# A nanobody against acetolactate synthase

The target, acetolactate synthase from Rhodobacterales (possibly a single domain): MHLSDVLLDNNPGELWVRFRFIAPKIGSDIGRIGYDVASVDMEHLCQTLAVTYVAKYELDAARVVISLSDRPIEFGRTSPDATQFFEAYRLEQSRCIWEGL

The starting nanobody: QVQLQESGGGLVQAGGSLRLSCAASGGTSGIGQMAWFRQAPGKAREFAAGIQVLEGPTDYEDSVKGRFTISRDNAKNTMYLQMNSLKPEDTAVYYCAAILTGKWIPNVSASLVNYWGKGTQVTVSS

Co-folded model of the target and the binder:
């Protein structure tokens, strides 16, 4: 698993900071990492990587979005065969609080 | 409880356009995907289009590709279906659907839908 992109996205009307990862194992037939296991990993990435990044650059992030894809996908594009997982968090006092929508 | 309210249905001539809206309210936390399903007279309710609510990957049933566009306004918690070049076979009740997963599921099965709207009628006349 590796970080592919960090995007500062104001299009929703507030700042969403998007951390986009490539995680080949979520689409693998053998040793596949399912959504339930991956959701724990995404929360950990928010709590460690995203919190640190937002603090370092003094961002007023309304949301942190963590995305996993089994393959590279350009932001805003659709890949019919890709496996993708997404979670959103609000930051409260350096804690990631799961919110979904 | 998530509540889904569709609007924008109606009667339109073949070749015309309609825009459906679905406003989500209540406890919307955890909705990862939304979709439009449609049910024509005498047929099962079938997937038409879906969208991932955070990043926006989309999927379309083959018969609507290129004519229908699904989109979302996250500030308003509202999903849209722009329907262009309408045909009489598009006549159906259109249902808004919400799925409580962060897993993107193209062509999602109706059995995985957690919340349904009440539906809005679209009628396309010749």
């Amino acid at each position: 698993m590796h970080l592919s992109d960090v995007l500062l996205d104001n299009n929703p009307g507030e700042l969403w900071v998007r951390f986009r990862f490539i995680a080949p194992k979520i689409g693998s037939d053998i040793g596949r990492i399912g959504y339930d296991v991956a959701s724990v990993d995404m929360e950990h990435l928010c709590q460690t990587l995203a919190v640190t990044y937002v603090a370092k650059y003094e961002l007023d992030a309304a949301r942190v979005v963590i995305s996993l894809s089994d393959r590279p996908i350009e932001f805003g594009r659709t890949s019919p065969d890709a496996t993708q997982f997404f979670e959103a968090y609000r930051l409260e006092q350096s804690r990631c609080i799961w919110e979904g929508l | 409880q998530v509540q889904l309210q569709e609007s924008g249905g109606g009667l339109v001539q073949a070749g015309g356009s309609l825009r459906l809206s679905c406003a989500a309210s209540g406890g919307t936390s955890g909705i990862g995907q939304m979709a439009w399903f449609r049910q024509a007279p005498g047929k099962a309710r079938e997937f038409a289009a879906g969208i991932q609510v955070l990043e926006g990957p989309t999927d379309y049933e083959d018969s609507v590709k290129g004519r229908f566009t699904i989109s979302r306004d996250n500030a308003k918690n509202t999903m849209y279906l722009q329907m262009n070049s309408l045909k009489p076979e598009d006549t159906a009740v259109y249902y808004c659907a919400a799925i409580l997963t962060g897993k993107w599921i193209p062509n999602v099965s109706a059995s995985l839908v957690n919340y349904w709207g009440k539906g809005t009628q679209v009628t396309v006349s010749s």

The site lay mainly on the target's strands, around Phe86, and took in nearby loops and the helical Tyr35. The nanobody reached it with all three binding loops, CDR1 to CDR3. All structures and rankings here were computed, and none was checked by experiment. Numbering runs sequentially along each chain, without an antibody scheme, and mutations always belong to the binder.

## The loops around the target's Phe86

The first candidate combined Gln52Asn and Leu54Arg in CDR2 with Gly102Arg in CDR3. Gln52 had rested on the target's Phe86, while Leu54 lay against its Trp16, Val65 and Phe86 to Ala88 and made a backbone hydrogen bond to its Arg18. Gly102 had hydrogen-bonded through its backbone to the target's Tyr35 and Phe86. The candidate ranked far worse than the start, with no reliable binding mode predicted. Long, charged arginines may have suited neither the nonpolar patch nor the close backbone pairing.

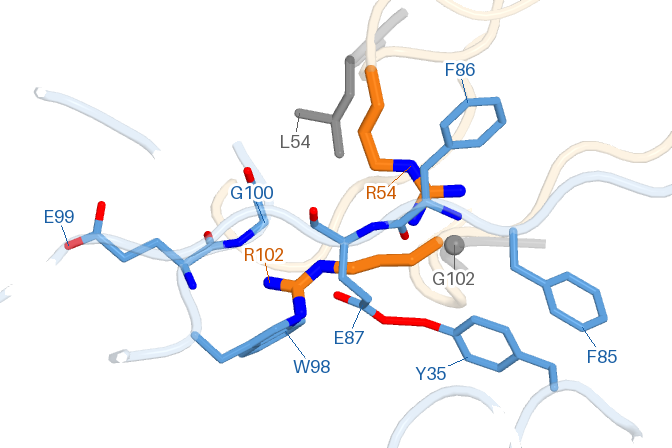
Leu54Arg and Gly102Arg overlaid on the starting pose near target Tyr35, Phe86 and Trp98, with old side chains gray, new ones orange and target residues blue. Dashes in these pictures mark polar contacts in a single prediction; the description keeps to bonds found in a majority of the models.

Next came Gly30Arg in CDR1 and Thr101Ser in CDR3. Gly30 had only grazed the target's tail, Trp98 to Leu101, and Thr101 had grazed its Tyr35. This pair ranked better and became the best design so far. Arg30 packed on the target's Gly100, Ser101 stayed marginal, and the binder's Trp104 gained contact with target Phe86. The arginine's reach may have helped, although neither mutation was tested alone.

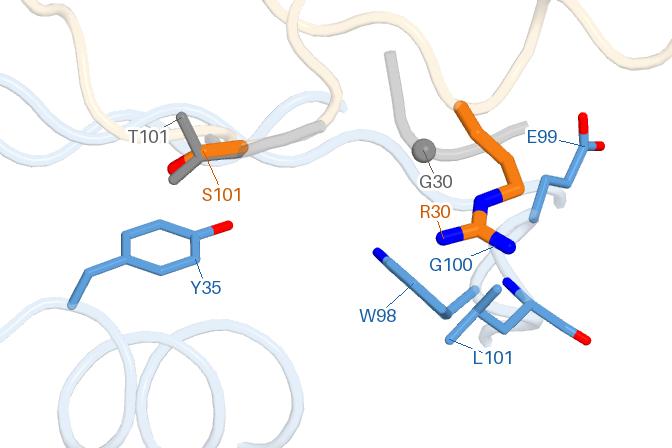
Gly30Arg and Thr101Ser beside target Tyr35 and Trp98 to Leu101.

Leu54Asn, Pro57Gln and Gly102Ile altered the leucine on the nonpolar patch, a proline touching target Gly76, Thr78 and Phe86, and the glycine paired with Phe86. The result ranked far worse and could not be placed with confidence. Polar amides may have packed poorly, or the branched isoleucine may have crowded the backbone pairing.

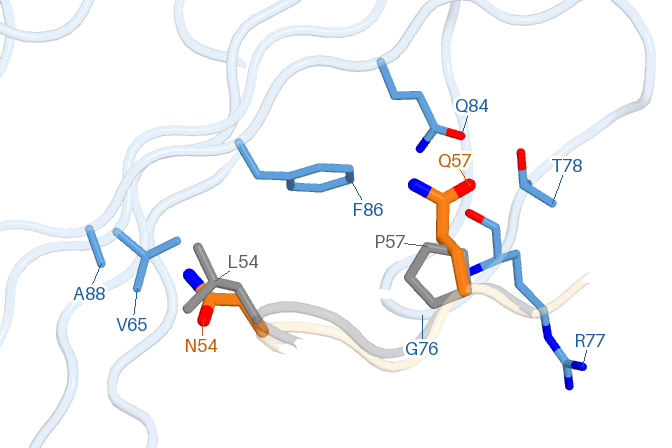
Leu54Asn and Pro57Gln on the earlier pose, near target Val65, Thr78 and Phe86.

Gln52Glu, Glu55Asp and Trp104Phe all changed residues touching the target's Phe86. Glu55 also formed a salt bridge with target Arg20 and packed on Phe75, while Trp104 hydrogen-bonded to target Thr78 and paired backbones with Gln84. The ranking was far worse, and the pose uncertain. Aspartate may have been too short for the salt bridge, and phenylalanine lacks tryptophan's side-chain hydrogen-bond donor.

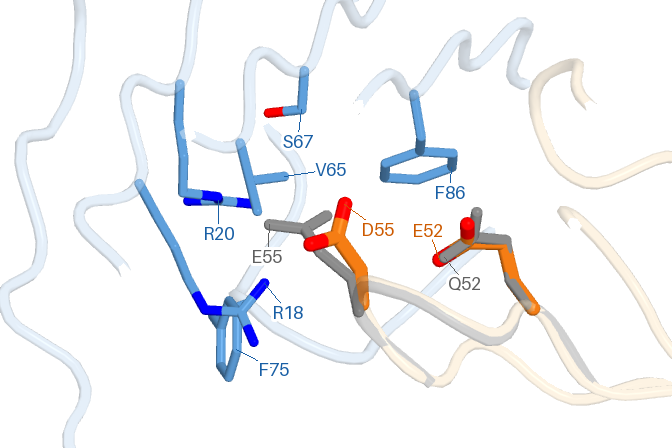
Glu55Asp and Gln52Glu on the earlier pose, near target Arg18, Arg20 and Phe86.

Another candidate carried Leu54Pro, Thr58Ala and Lys103Phe. Leu54 still covered its patch, Thr58 merely brushed target Thr78, and Lys103 lay against target Tyr35 and Phe85. It ranked far worse, with no dependable pose. Proline restricts the backbone and has no amide hydrogen, which could have disturbed the bond from position 54 to target Arg18.

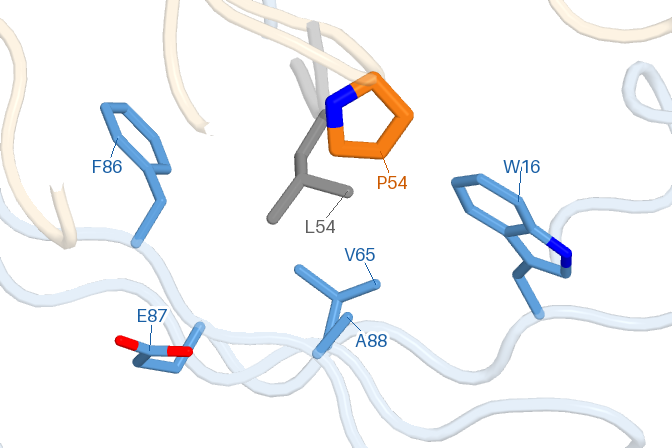
Leu54Pro on the earlier pose, facing target Trp16, Val65 and Ala88.

With Glu55Asp, Pro57Asn and Lys103Ala, the positions changed were those contacting the target's Arg20, its Gly76 and Thr78, and its Tyr35 and Phe85, respectively. Again the candidate ranked far worse and had no settled position. Alanine removed the carbon chain that lysine had laid against the aromatic rings, though the shortened acid or the lost proline could also have been responsible.

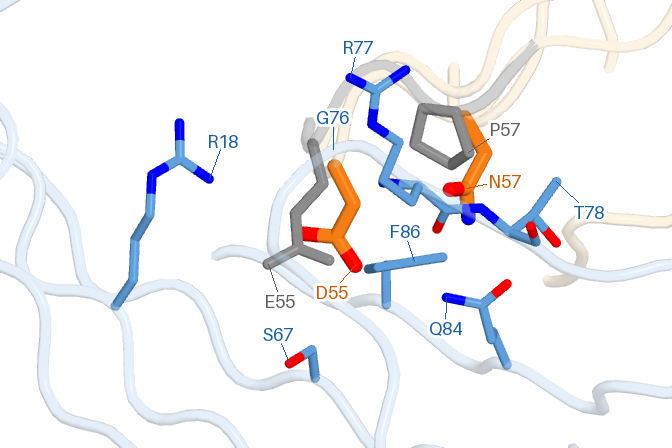
Glu55Asp and Pro57Asn on the earlier pose, near target Arg18, Thr78 and Phe86.

Leu54Asp, Glu55Pro and Gly102Asp replaced the residues on the target's Val65 patch, at its Arg20 and along its Phe86 backbone. Together they ranked far worse, leaving the complex poorly defined. Proline could not form the salt bridge, and burying either aspartate would probably have been costly.

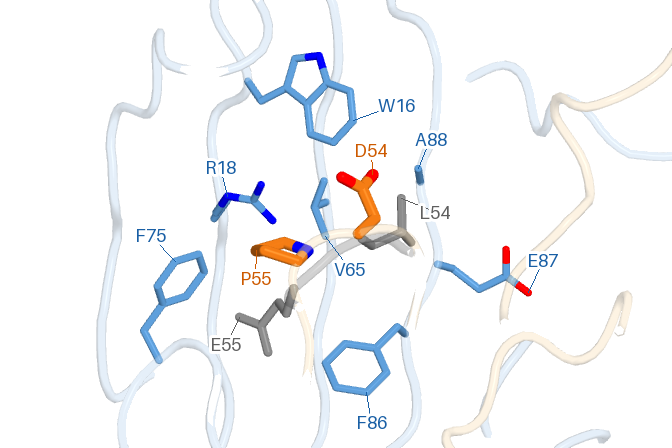
Leu54Asp and Glu55Pro on the earlier pose, near target Arg18, Val65 and Phe75.

Ser29Asn changed a serine hydrogen-bonded to the backbone of target Glu99. It came with Leu54Pro on the nonpolar patch and Gly102Ser opposite target Phe86. This combination ranked far worse, and no trustworthy pose emerged. Serine is small, but the accompanying proline made it impossible to tell whether position 102 could accept it.

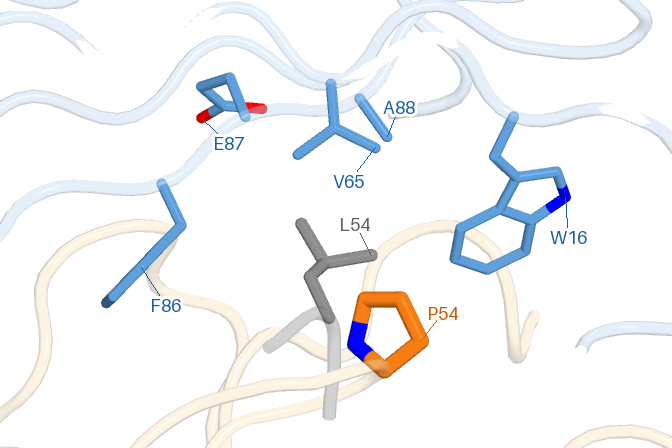
Leu54Pro on the earlier pose, beside target Trp16, Val65 and Phe86.

## The target's tail and the loop at Gly76

Ser29Phe, Gln52Glu and Pro57Ile acted on residues touching, in turn, the target's Glu99, its Phe86, and its Gly76, Thr78 and Phe86. The candidate ranked better, and all three mutations were carried forward. Ile57 kept the proline's contacts and added target Arg77, Glu52 stayed on Phe86, and Phe29 only skimmed the tail, without the serine's hydrogen bond. Elsewhere, the binder's Arg30 gained a salt bridge to target Glu87, while its Trp104 lost packing. Isoleucine's broader nonpolar contact was one plausible benefit. Glu52 was evidently tolerable here, pointing to its companions as the trouble in its earlier appearance.

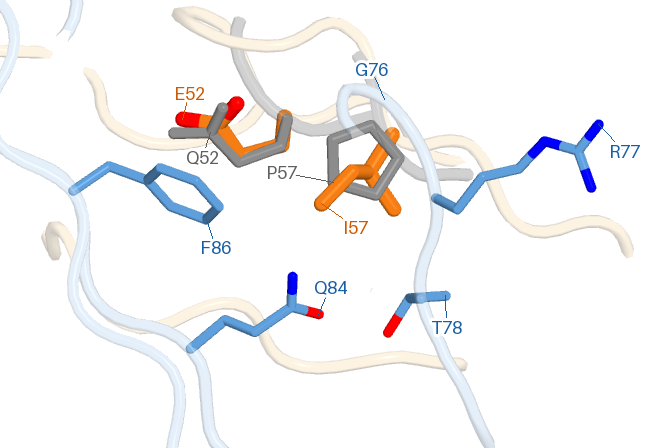
Pro57Ile and Gln52Glu beside target Gly76, Arg77, Thr78 and Phe86.

Phe29Lys, Glu52His and Leu54Phe followed, at positions that skimmed the target's tail, rested on its Phe86 and covered its Val65 patch. They ranked far worse than the best design so far, despite several new contacts. Lys29 paired backbones with target Gly100, His52 stayed on Phe86, and the binder's Glu55 gained a salt bridge to target Arg18. Phe54, however, lost target Trp16 and Val65 and reached Leu101 instead, suggesting that the ring fitted the patch poorly.

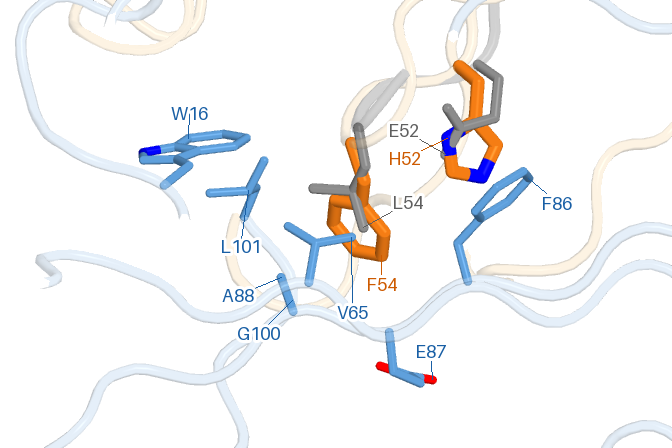
Leu54Phe and Glu52His among target Trp16, Val65, Phe86 and Leu101.

Phe29Ile and Ile31Leu changed two light contacts with the target's tail, while Gly102Asp changed the backbone partner of its Phe86. The candidate ranked far worse and lacked a credible pose. Since the CDR1 mutations preserved nonpolar character, the charge at position 102 seemed the likelier cause.

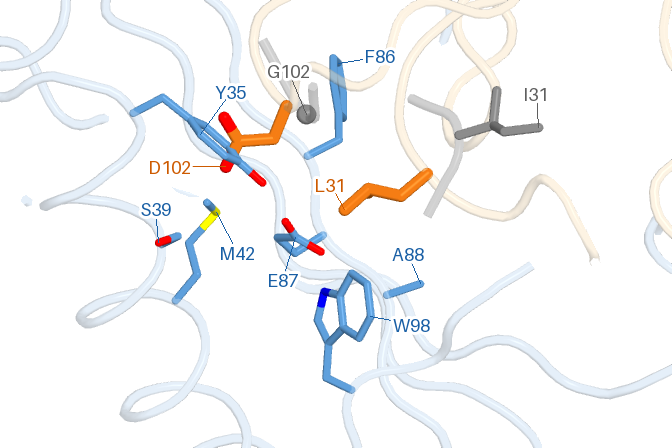
Gly102Asp and Ile31Leu on the earlier pose, near target Tyr35, Phe86 and Trp98.

## The strand faces and the target's Tyr35

Ile31Trp enlarged a residue barely reaching target Leu101. Alongside it, Gly102Met and Lys103Gln changed the neighbors that met target Phe86, Tyr35 and Phe85. A far worse ranking followed, with the nanobody's placement unresolved. Added bulk at 31 or 102 might have kept the backbones apart.

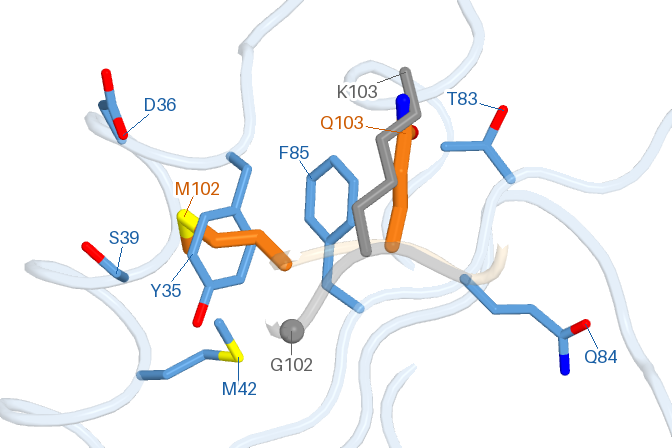
Gly102Met and Lys103Gln on the earlier pose, near target Tyr35, Gln84 and Phe85.

Leu54Thr, Leu100Glu and Lys103Glu came next. Leu54 had covered the nonpolar patch, the binder's Leu100 had no lasting target contact, and Lys103 had lain on target Tyr35 and Phe85. This set ranked better and became the best design so far. Thr54 touched less of the target but kept Val65, Ala88 and the backbone bond to Arg18. Glu103 retained the aromatic contacts despite its reversed charge, and Glu100 remained unengaged. The binder's Gly102 regained its bond to target Tyr35 and Trp104 returned to Phe86, while Arg30 lost its salt bridge. Compact threonine may have let the loops settle, but the contacts did not single out a cause.

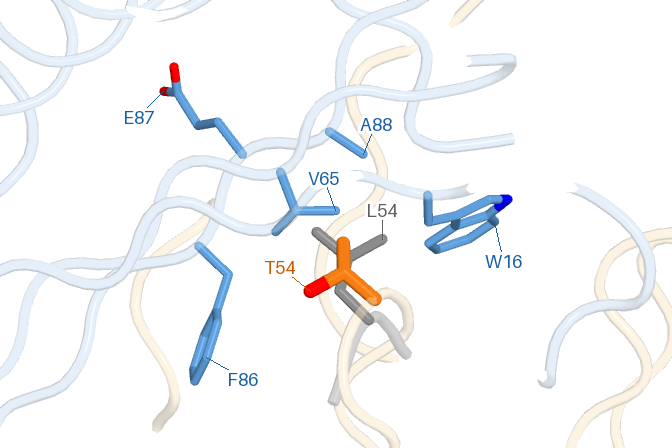
Leu54Thr facing target Trp16, Val65 and Ala88.

Thr58Asn was then paired with Gly102Trp. Thr58 had no persistent contact, whereas Gly102 hydrogen-bonded to target Tyr35 and Phe86. The pair ranked far worse. Asn58 just brushed target Thr78. Trp102 kept the Phe86 pairing and packed on target Tyr35, Trp98 and Gly100, but the hydrogen bond to Tyr35 disappeared. The binder's Arg30, Ile31 and Glu103 all lost packing, although Val53 and Trp104 gained contacts. The large ring probably displaced its neighbors.

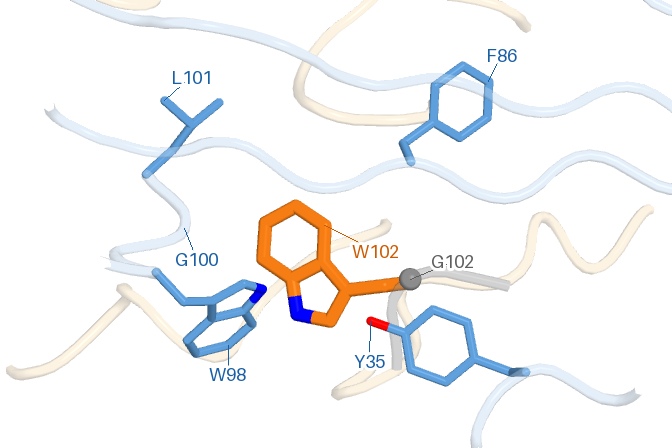
Gly102Trp among target Tyr35, Phe86, Trp98 and Gly100.

Ile31Trp, Glu55Leu and Glu103Phe replaced residues that met the target's Leu101, its Arg20 and nearby Phe75, and its Tyr35 and Phe85. They ranked far worse, and the prediction found no convincing arrangement. Leucine could not keep the salt bridge, and either new ring may have been too bulky.

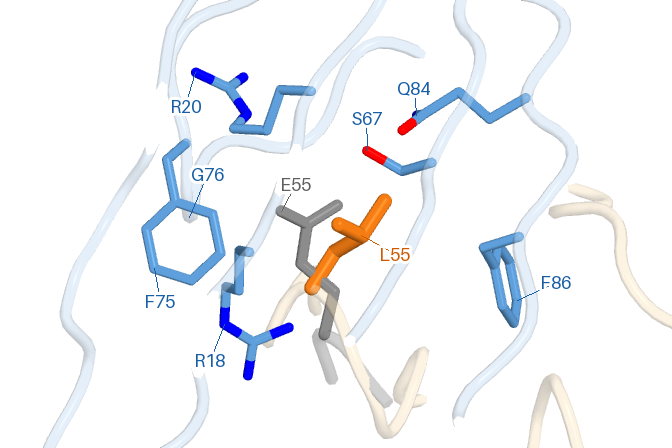
Glu55Leu near target Arg18, Arg20, Phe75 and Phe86.

In Arg30Trp, Ile57Arg and Glu103Thr, the outgoing residues had packed on target Trp98, on Gly76 to Thr78 and Phe86, and on Tyr35 and Phe85. The ranking was far worse and the binding mode unclear. Arg57 would have brought positive charge near target Arg77, while threonine may have lacked the reach needed at 103.

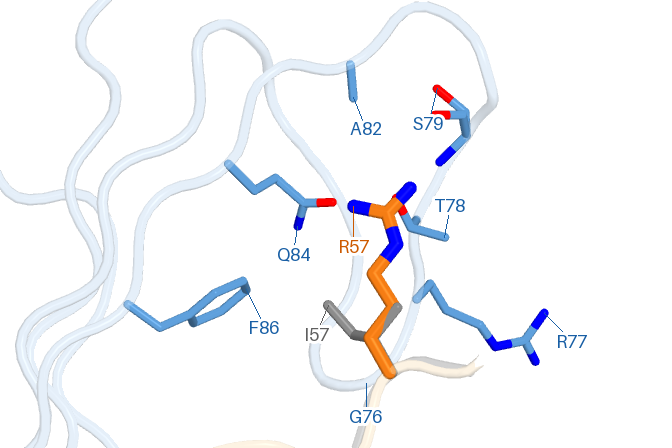
Ile57Arg on the earlier pose, beside target Gly76, Arg77, Thr78 and Phe86.

Glu52Arg, Gly102Leu and Glu103Asp changed the side chain resting on target Phe86, the glycine bonded to that residue's backbone, and the acid lying on target Tyr35 and Phe85. The candidate ranked far worse, without a well-defined pose. Crowding at 52 or 102 could explain this, as could the shorter chain at 103.

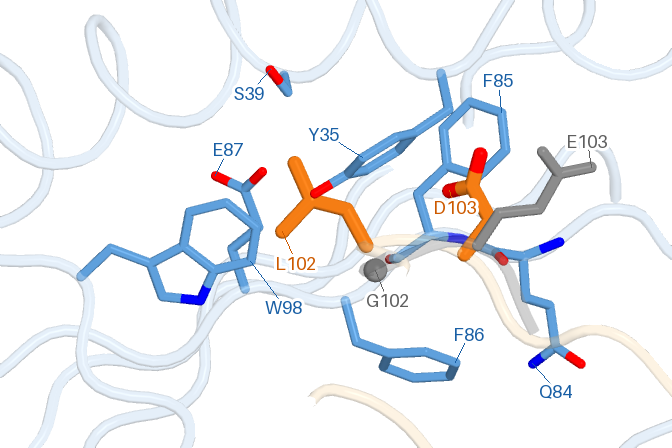
Gly102Leu and Glu103Asp on the earlier pose, near target Tyr35, Phe85 and Phe86.

## The whole interface

The best design overall carried Ser29Phe, Gly30Arg, Gln52Glu, Leu54Thr, Pro57Ile, Leu100Glu, Thr101Ser and Lys103Glu. It ranked far better than the start, and its interface was predicted with confidence.

Its sequence: QVQLQESGGGLVQAGGSLRLSCAASGGTFRIGQMAWFRQAPGKAREFAAGIEVTEGITDYEDSVKGRFTISRDNAKNTMYLQMNSLKPEDTAVYYCAAIESGEWIPNVSASLVNYWGKGTQVTVSS

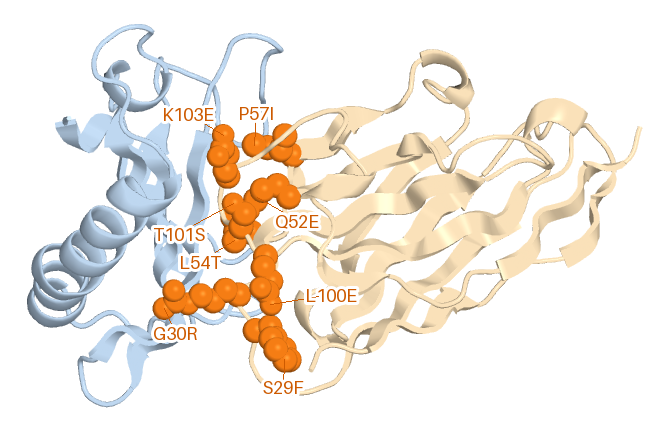
The final complex, with the target pale blue, the binder pale orange and side chains that differ from the start as orange spheres.

Because mutations always came in groups, individual preferences remained inferences. The predictions favored surrounding the target's Phe86, with binder residues 52, 55, 57 and 104 packed against it and Gly102 paired with its backbone. In CDR2 they favored glutamate or glutamine at 52, threonine or leucine at 54 against target Val65 and Ala88, glutamate at 55 to reach target Arg20, and nonpolar isoleucine at 57. In CDR3 they favored glycine at 102, the long, flexible chain of glutamate or lysine at 103 against target Tyr35 and Phe85, and Trp104 paired with the backbone of target Gln84. The binder's Arg30 and Ile31 added packing on the target's tail.

The changes to avoid were those seen only in far worse candidates: any tested side chain at 102, any tested replacement of Glu55, polar residues at 57, short or aromatic residues at 103, and proline, asparagine, charge or an aromatic ring at 54.